The target is a bacterial DUF2203 family protein with the sequence: MSDFQEKKYSIKEAEALIPGLKKDFEEIVELKKKLDDIGFDIVYGTFREGCSPNGTGSLPQDFLDFCGIIENNFHKVGILLRSLDEGIVDFPAKRGKDDVFITWIYPESKINYWYFPEEGYQEKKSIVDF

The binder is a nanobody with the starting sequence: QVQLVESGGGLVQAGGSLRLSCAASGFAIGPAKTYWYRQAPGKEREWVAAIRSYTGSTEYADSVKGRFTISRDNAKNTVYLQMNSLKPEDTAVYYCYVRFLGDYWGQGTQVTVSA

In silico complex, binder last:
Amino acid sequence: MSDFQEKKYSIKEAEALIPGLKKDFEEIVELKKKLDDIGFDIVYGTFREGCSPNGTGSLPQDFLDFCGIIENNFHKVGILLRSLDEGIVDFPAKRGKDDVFITWIYPESKINYWYFPEEGYQEKKSIVDF
Amino acid sequence: QVQLVESGGGLVQAGGSLRLSCAASGFAIGPAKTYWYRQAPGKEREWVAAIRSYTGSTEYADSVKGRFTISRDNAKNTVYLQMNSLKPEDTAVYYCYVRFLGDYWGQGTQVTVSA
């Protein structure tokens, strides 16, 4: 499956983004904590039972801020935040002719993994074999 | 668990309209980018439209511009494809695809356009 806005990253390009991604991920975690405190599930985009405030139709500002980070720092630049809990970030890349993901895992300082999309993240391989 | 369920497909005469829905559960569509794809018999799956739910920004394949409209309702966690001026060549199984914390496909809904 192709994304119509595909950018392919080299390892070097992706590693240059790591300092900013660390900050982005830490902000996301903080927003999640704030949302959890008011009973709002950031993944489901809804309040848990019994937690909803009186009004309807408005989403919490912290959730809108989270959406902004996802759009501006991930989707628009072709980067995929895969896991909030584990801090997994995928970059579309090429290995020869093959479309692959190279993977950064918070808080590592380098890209250490890659994998074929069809095999999935659990089958990730060492970047040494890239 | 993440699930995407398409609905609204069916049989329609050429020139008619259908509205497809993609209802998401297990995640919020607000931070997500949602796509519609279609696959006609004997052909490869092709992209139709996309929406970035946060901004509402939309994009369309040339073959459907001016006839199809993608939209979303973040409160209902649902993305829609309004298909107008349907042609027999629009006949396909239509799939919803979402990119957010993973890559997820729906099961598809059949659209058949008769002459």

Residues are numbered sequentially along each chain, not by an antibody convention. The site comprises a helical stretch of the target from F63 to K76, a strand containing L80 to R82, a loop around V43, and the N-terminus. The binder's CDR1 meets the loop and helix, CDR2 lies on the helix, and CDR3 reaches the strand. All structures and changes in binding described here are predictions, and none has been measured.

Each mutant is built on the best design so far, called the reference, and compared with it. The first is F27Y/E59W, where F27 in CDR1 grazes target V43 and Y44, and E59 in CDR2 grazes target F4. The calculation disfavors it. No reliable pose emerges, and neither mutation can be blamed separately.

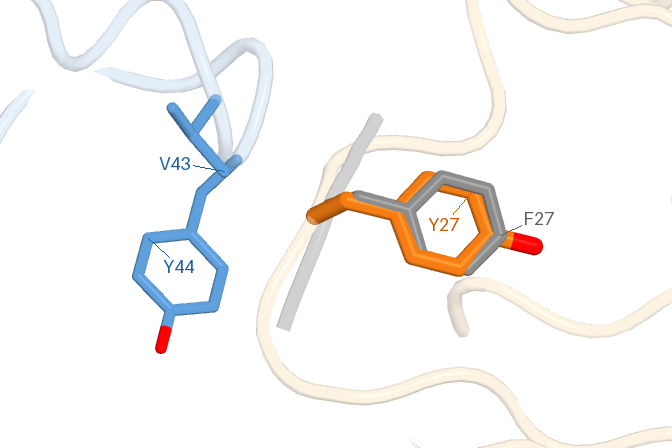
F27Y beside target V43 and Y44, with the old side chain gray, the new one orange and target residues blue. In every panel, a dashed line is a polar contact in that particular model; the text counts only contacts that most of the models share.

G30W/A50F enlarges two small residues: G30 in CDR1, which brushes target C67, and A50 in CDR2, which has no stable target contact. This mutant is disfavored. Its placement is uncertain, but one or both rings may lack room.

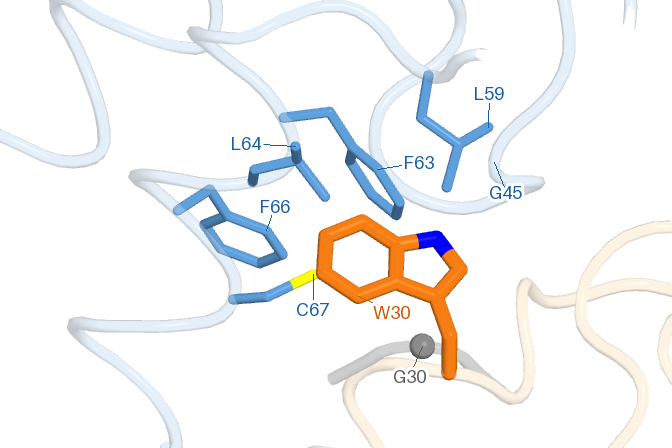
G30W, overlaid on the reference pose, near target F63, F66 and C67.

R99L replaces a CDR3 arginine that rests against target L80. The calculation is essentially indifferent, so R99 stays. The new contacts are unresolved, although leucine might substitute for the hydrocarbon part of arginine.

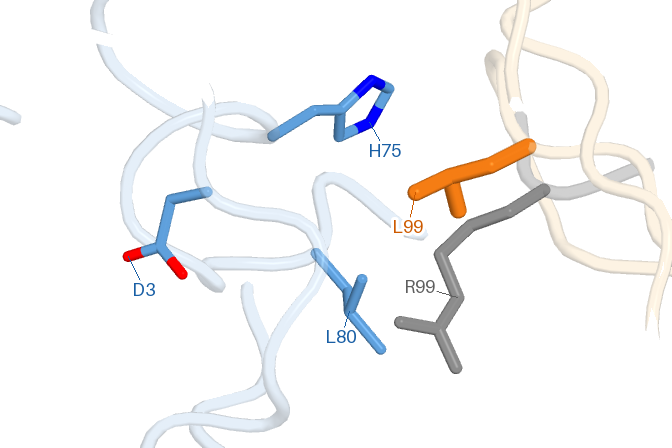
R99L with target D3, H75 and L80.

F27D puts an acid in place of the ring that skims target V43 and Y44. It is disfavored and yields no dependable structure. Since the target is acidic overall, added negative charge here may be repelled.

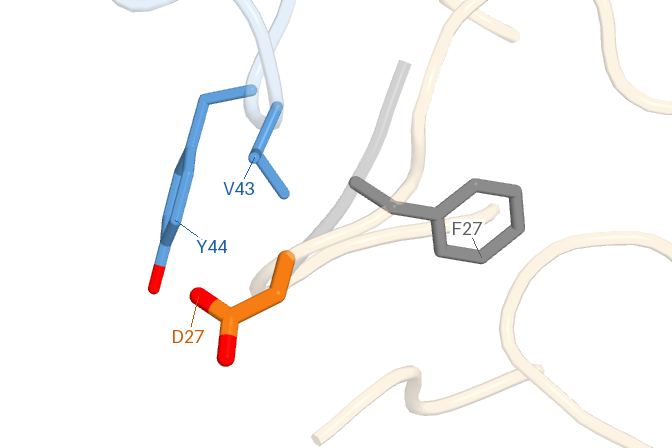
F27D, overlaid on the reference pose, beside target V43 and Y44.

In CDR3, G102S adds a side chain to a glycine in light contact with target R82. The calculation disfavors the mutation without settling on a pose. The loop may need a backbone shape that glycine adopts more easily.

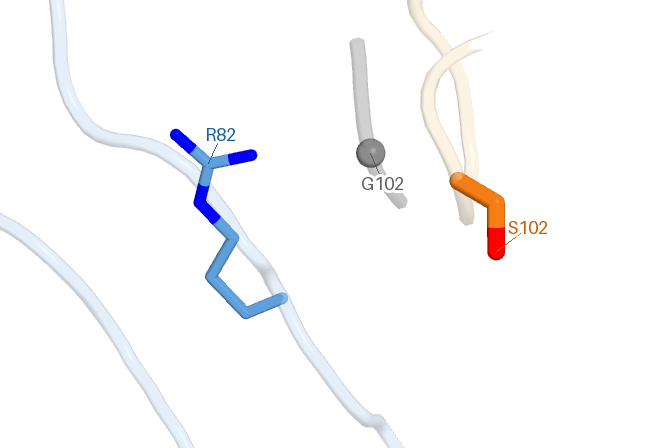
G102S next to target R82.

F100S exchanges the CDR3 ring lying against target F66 for a small polar group. The exchange is disfavored. The geometry is unclear, but lost aromatic packing is a plausible cause.

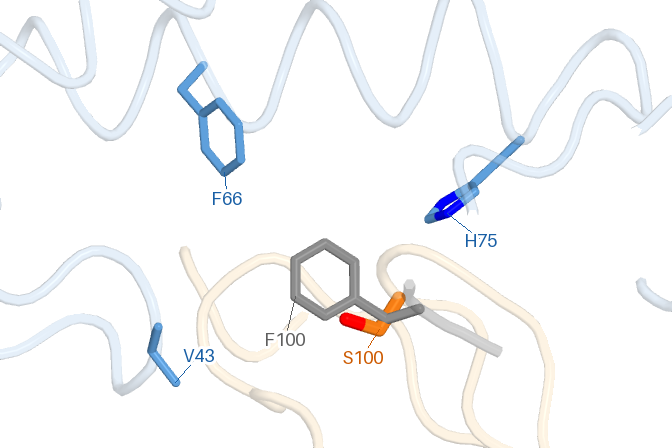
F100S with target V43, F66 and H75.

L101Q alters the next residue, which forms a backbone hydrogen bond with target L81 and nestles against L81, R82 and L84. It too is disfavored, with no trustworthy pose. Glutamine could offer the same backbone bond, so the cost probably lies in its polar side chain.

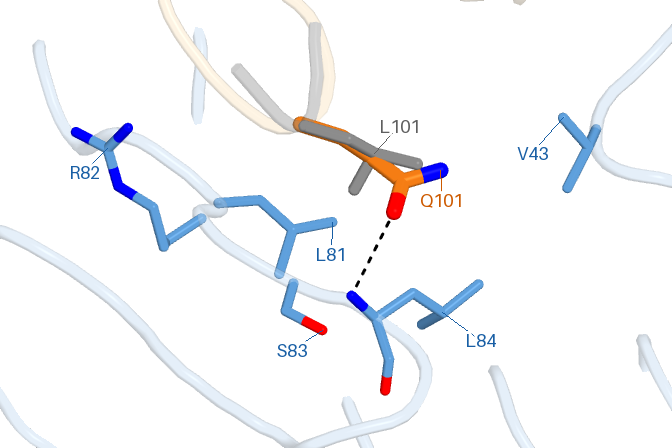
L101Q among target L81, R82 and L84.

R52M/E59L removes two charges from CDR2, where R52 forms a salt bridge with target E71 and E59 just reaches target F4. The calculation strongly favors this mutant, which becomes the reference. M52 lies against target E71, H75 and K76, and binder L59 against F4. Binder K33 gains contact with target H75, and binder Y35 and S53 hydrogen-bond to target E6 and E71 respectively, while binder P31 and Y54 lose some helix contacts. A flexible, neutral methionine may fit beside target K76 better than a positive arginine, though this pair alone cannot apportion the credit.

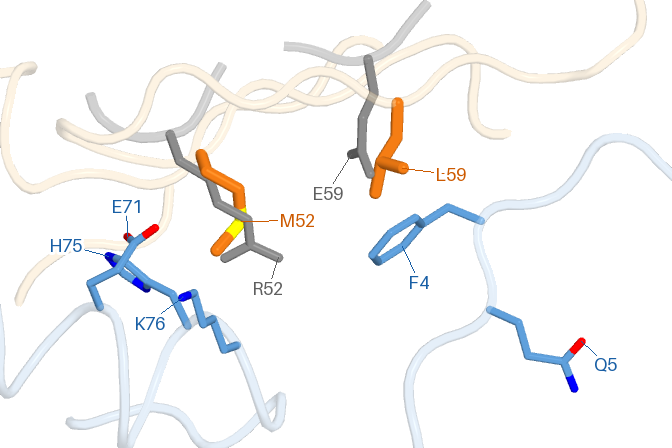
R52M/E59L with target F4, E71, H75 and K76.

A28T/S53Y changes A28 in CDR1, which pairs its backbone with target V43 and touches Y44, and S53 in CDR2, which hydrogen-bonds to target E71. It is strongly disfavored. No pose can be trusted, but either larger side chain might crowd a close hydrogen bond.

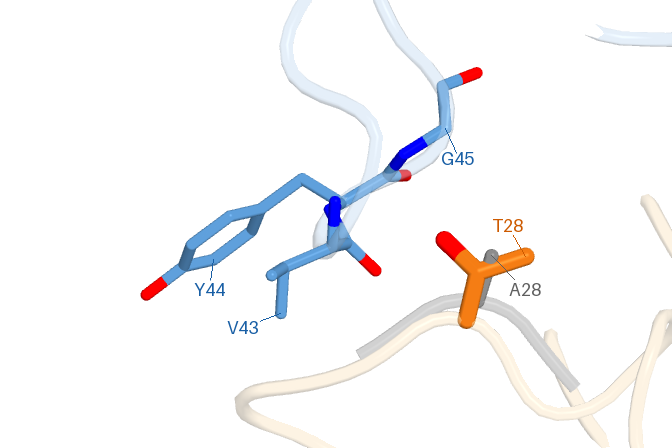
A28T, overlaid on the reference pose, beside target V43, Y44 and G45.

A28D/Y54N alters the same alanine along with Y54, a CDR2 ring now resting on target F63 and C67. The calculation strongly disfavors the pair and leaves its placement in doubt. Charge beside the target loop, loss of the ring, or both could be responsible.

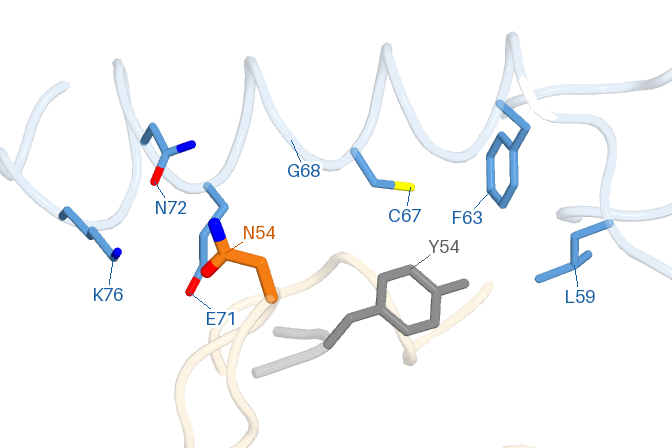
Y54N, overlaid on the reference pose, near target F63, C67 and E71.

F27R introduces a positive charge where the reference phenylalanine leans on target V43. It is favored and is carried forward. R27 keeps the V43 contact and adds no salt bridge, so the contacts do not explain the gain. Longer-range attraction to the acidic target would fit both this result and the penalty for aspartate.

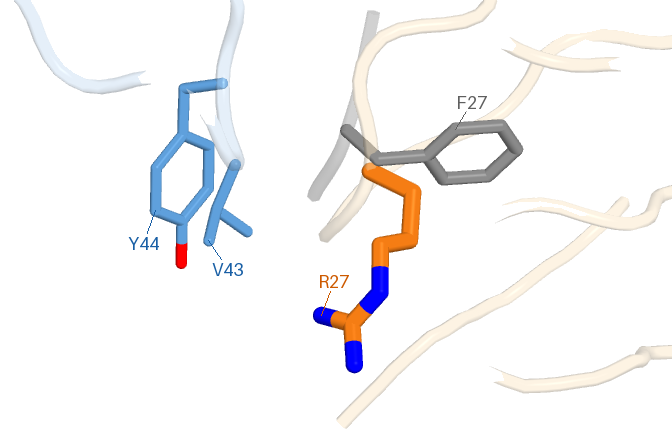
F27R beside target V43 and Y44.

L59E restores the binder's original glutamate, replacing a leucine that has no consistent target contact in the current reference. The calculation favors the reversion, making it the new reference. E59 only brushes target F4, while binder P31 and Y54 regain helix contacts and S53 loses a hydrogen bond to target E71. Glutamate may simply suit a mostly exposed position. The result also suggests that R52M drove the earlier gain.

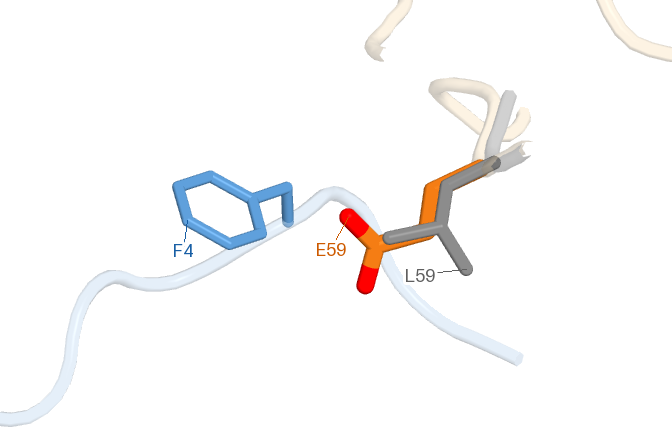
L59E next to target F4.

R27S/M52N shortens both the arginine on target V43 and the methionine spanning target E71, H75 and K76. This combination is strongly disfavored. S27 scarcely reaches the target loop, and N52 hydrogen-bonds to E71 but lacks the broader packing. Binder P31 and K33 lose hydrogen bonds to target H75, as does T55 to E71. One new polar bond apparently cannot repay these losses.

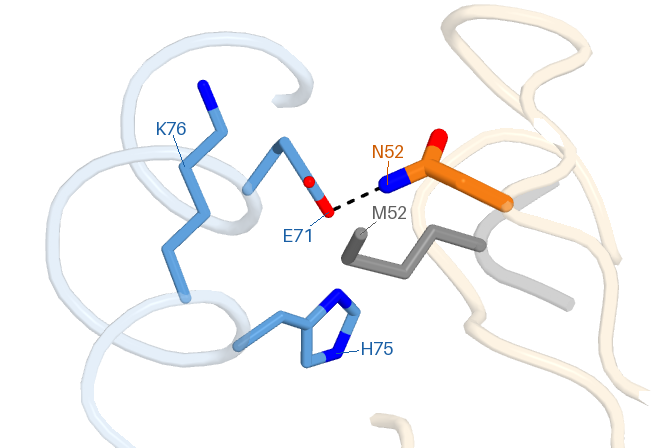
M52N with target E71, H75 and K76.

R99E/F100Y acts on CDR3, where R99 now forms a salt bridge with target E6 besides touching L80, and F100 sits against target V43 and F66. The calculation strongly disfavors it. E99 does bond to target H75 and form a salt bridge with R82, and Y100 keeps its packing while bonding to the target I42 backbone. However, binder R27 and A28 lose their contacts with target V43, and K33 loses its bond to H75. The gains in CDR3 may come at the price of unseating CDR1.

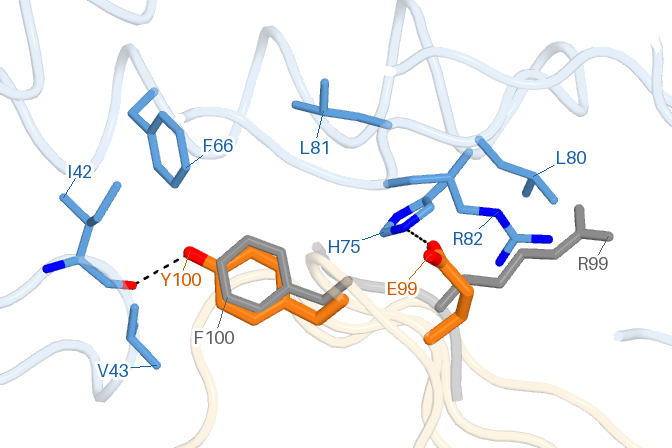
R99E/F100Y with target I42, V43, F66, H75, L80 and R82.

In M52N/F100L, the methionine on target E71, H75 and K76 becomes polar, and the ring on target V43 and F66 becomes aliphatic. The mutant is strongly disfavored. Without a reliable structure, reduced packing at either position is only a likely explanation.

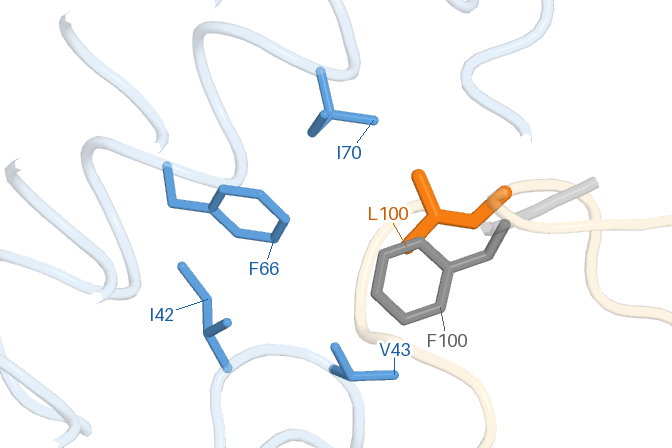
F100L near target V43, F66 and I70.

Y54D replaces the tyrosine that covers target L64, C67, G68 and E71 and makes a backbone hydrogen bond with E71. The calculation strongly disfavors this single mutation. The pose is uncertain, but aspartate presumably gives up the broad packing and brings a like charge toward E71.

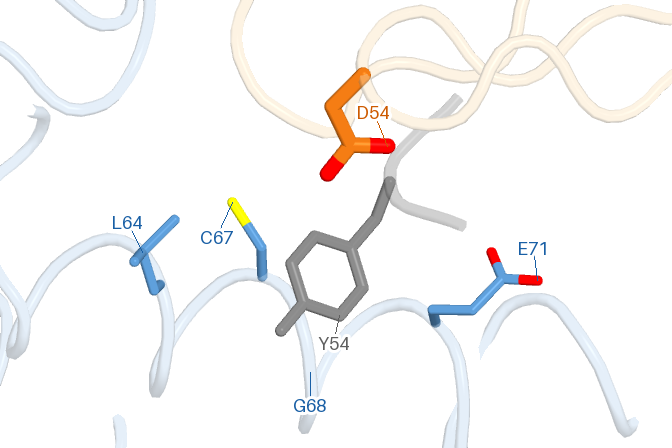
Y54D against target L64, C67, G68 and E71.

Y35F removes the hydroxyl from a CDR1 ring that contacts target F4. It is neither favored nor disfavored, and Y35 is retained. F35 touches F4 more lightly, and the hydroxyl appears to contribute little in this reference.

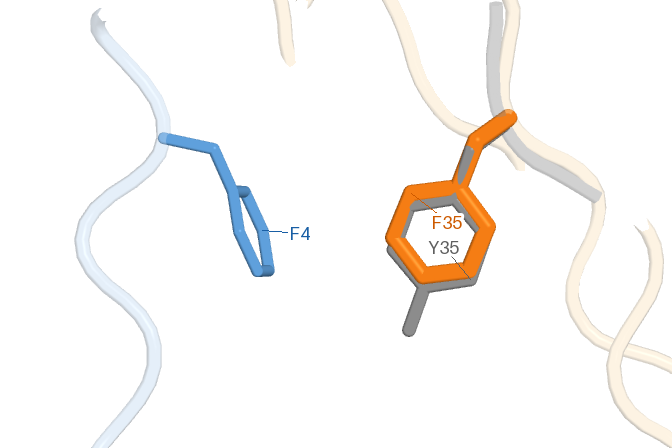
Y35F beside target F4.

A28M/T55R lengthens A28, which is bonded to the target V43 backbone and touches Y44, and T55 in CDR2, which hydrogen-bonds to and rests against target E71. The pair is strongly disfavored. Both new residues make only glancing contacts, and binder G30 takes over the bond to V43. Binder K33 loses its bond to target H75, and M52 its contact with K76, suggesting that the added bulk shifts the loops.

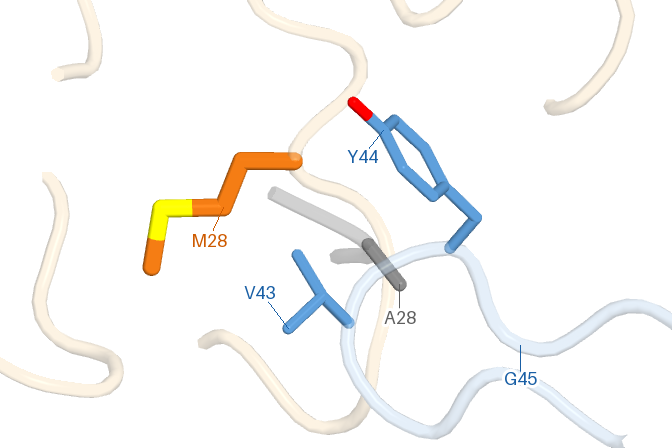
A28M with target V43, Y44 and G45.

The best design overall carries F27R/R52M, with position 59 back at glutamate. The calculation strongly favors it over the start and models its interface with confidence. Its sequence is: QVQLVESGGGLVQAGGSLRLSCAASGRAIGPAKTYWYRQAPGKEREWVAAIMSYTGSTEYADSVKGRFTISRDNAKNTVYLQMNSLKPEDTAVYYCYVRFLGDYWGQGTQVTVSA

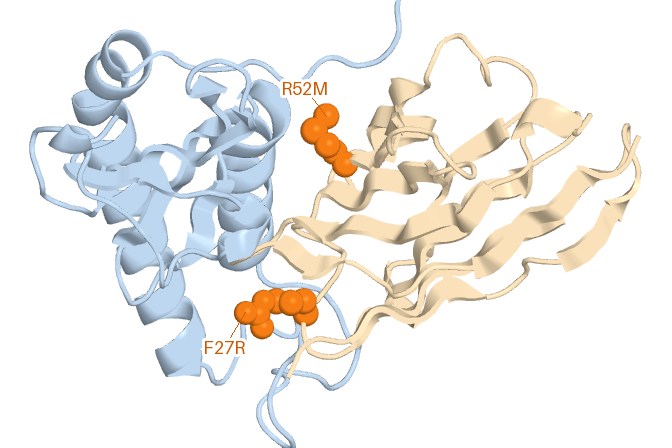
The final complex, with the target pale blue, the binder pale orange and the F27R/R52M side chains as orange spheres.

The predictions favor a binder that covers the target helix with uncharged side chains: methionine at 52 across target E71, H75 and K76, tyrosine at 54 over L64 to E71, and phenylalanine at 100 against V43 and F66. Along the target strand they prefer hydrophobic leucine at binder position 101 and glycine at 102. Beside the target loop they favor arginine at 27. The binder's small A28, S53 and T55 seem worth keeping, although each is changed only in double mutants.

Binder position 59 does better with glutamate than leucine, while Y35F and R99L are tolerated. The changes to avoid for predicted binding are acids at 27 or 54, polar replacements for the packing residues, and probably extra bulk where the backbones approach closely. New hydrogen bonds or salt bridges are not expected to help if CDR1 loses its hold on target V43 and H75.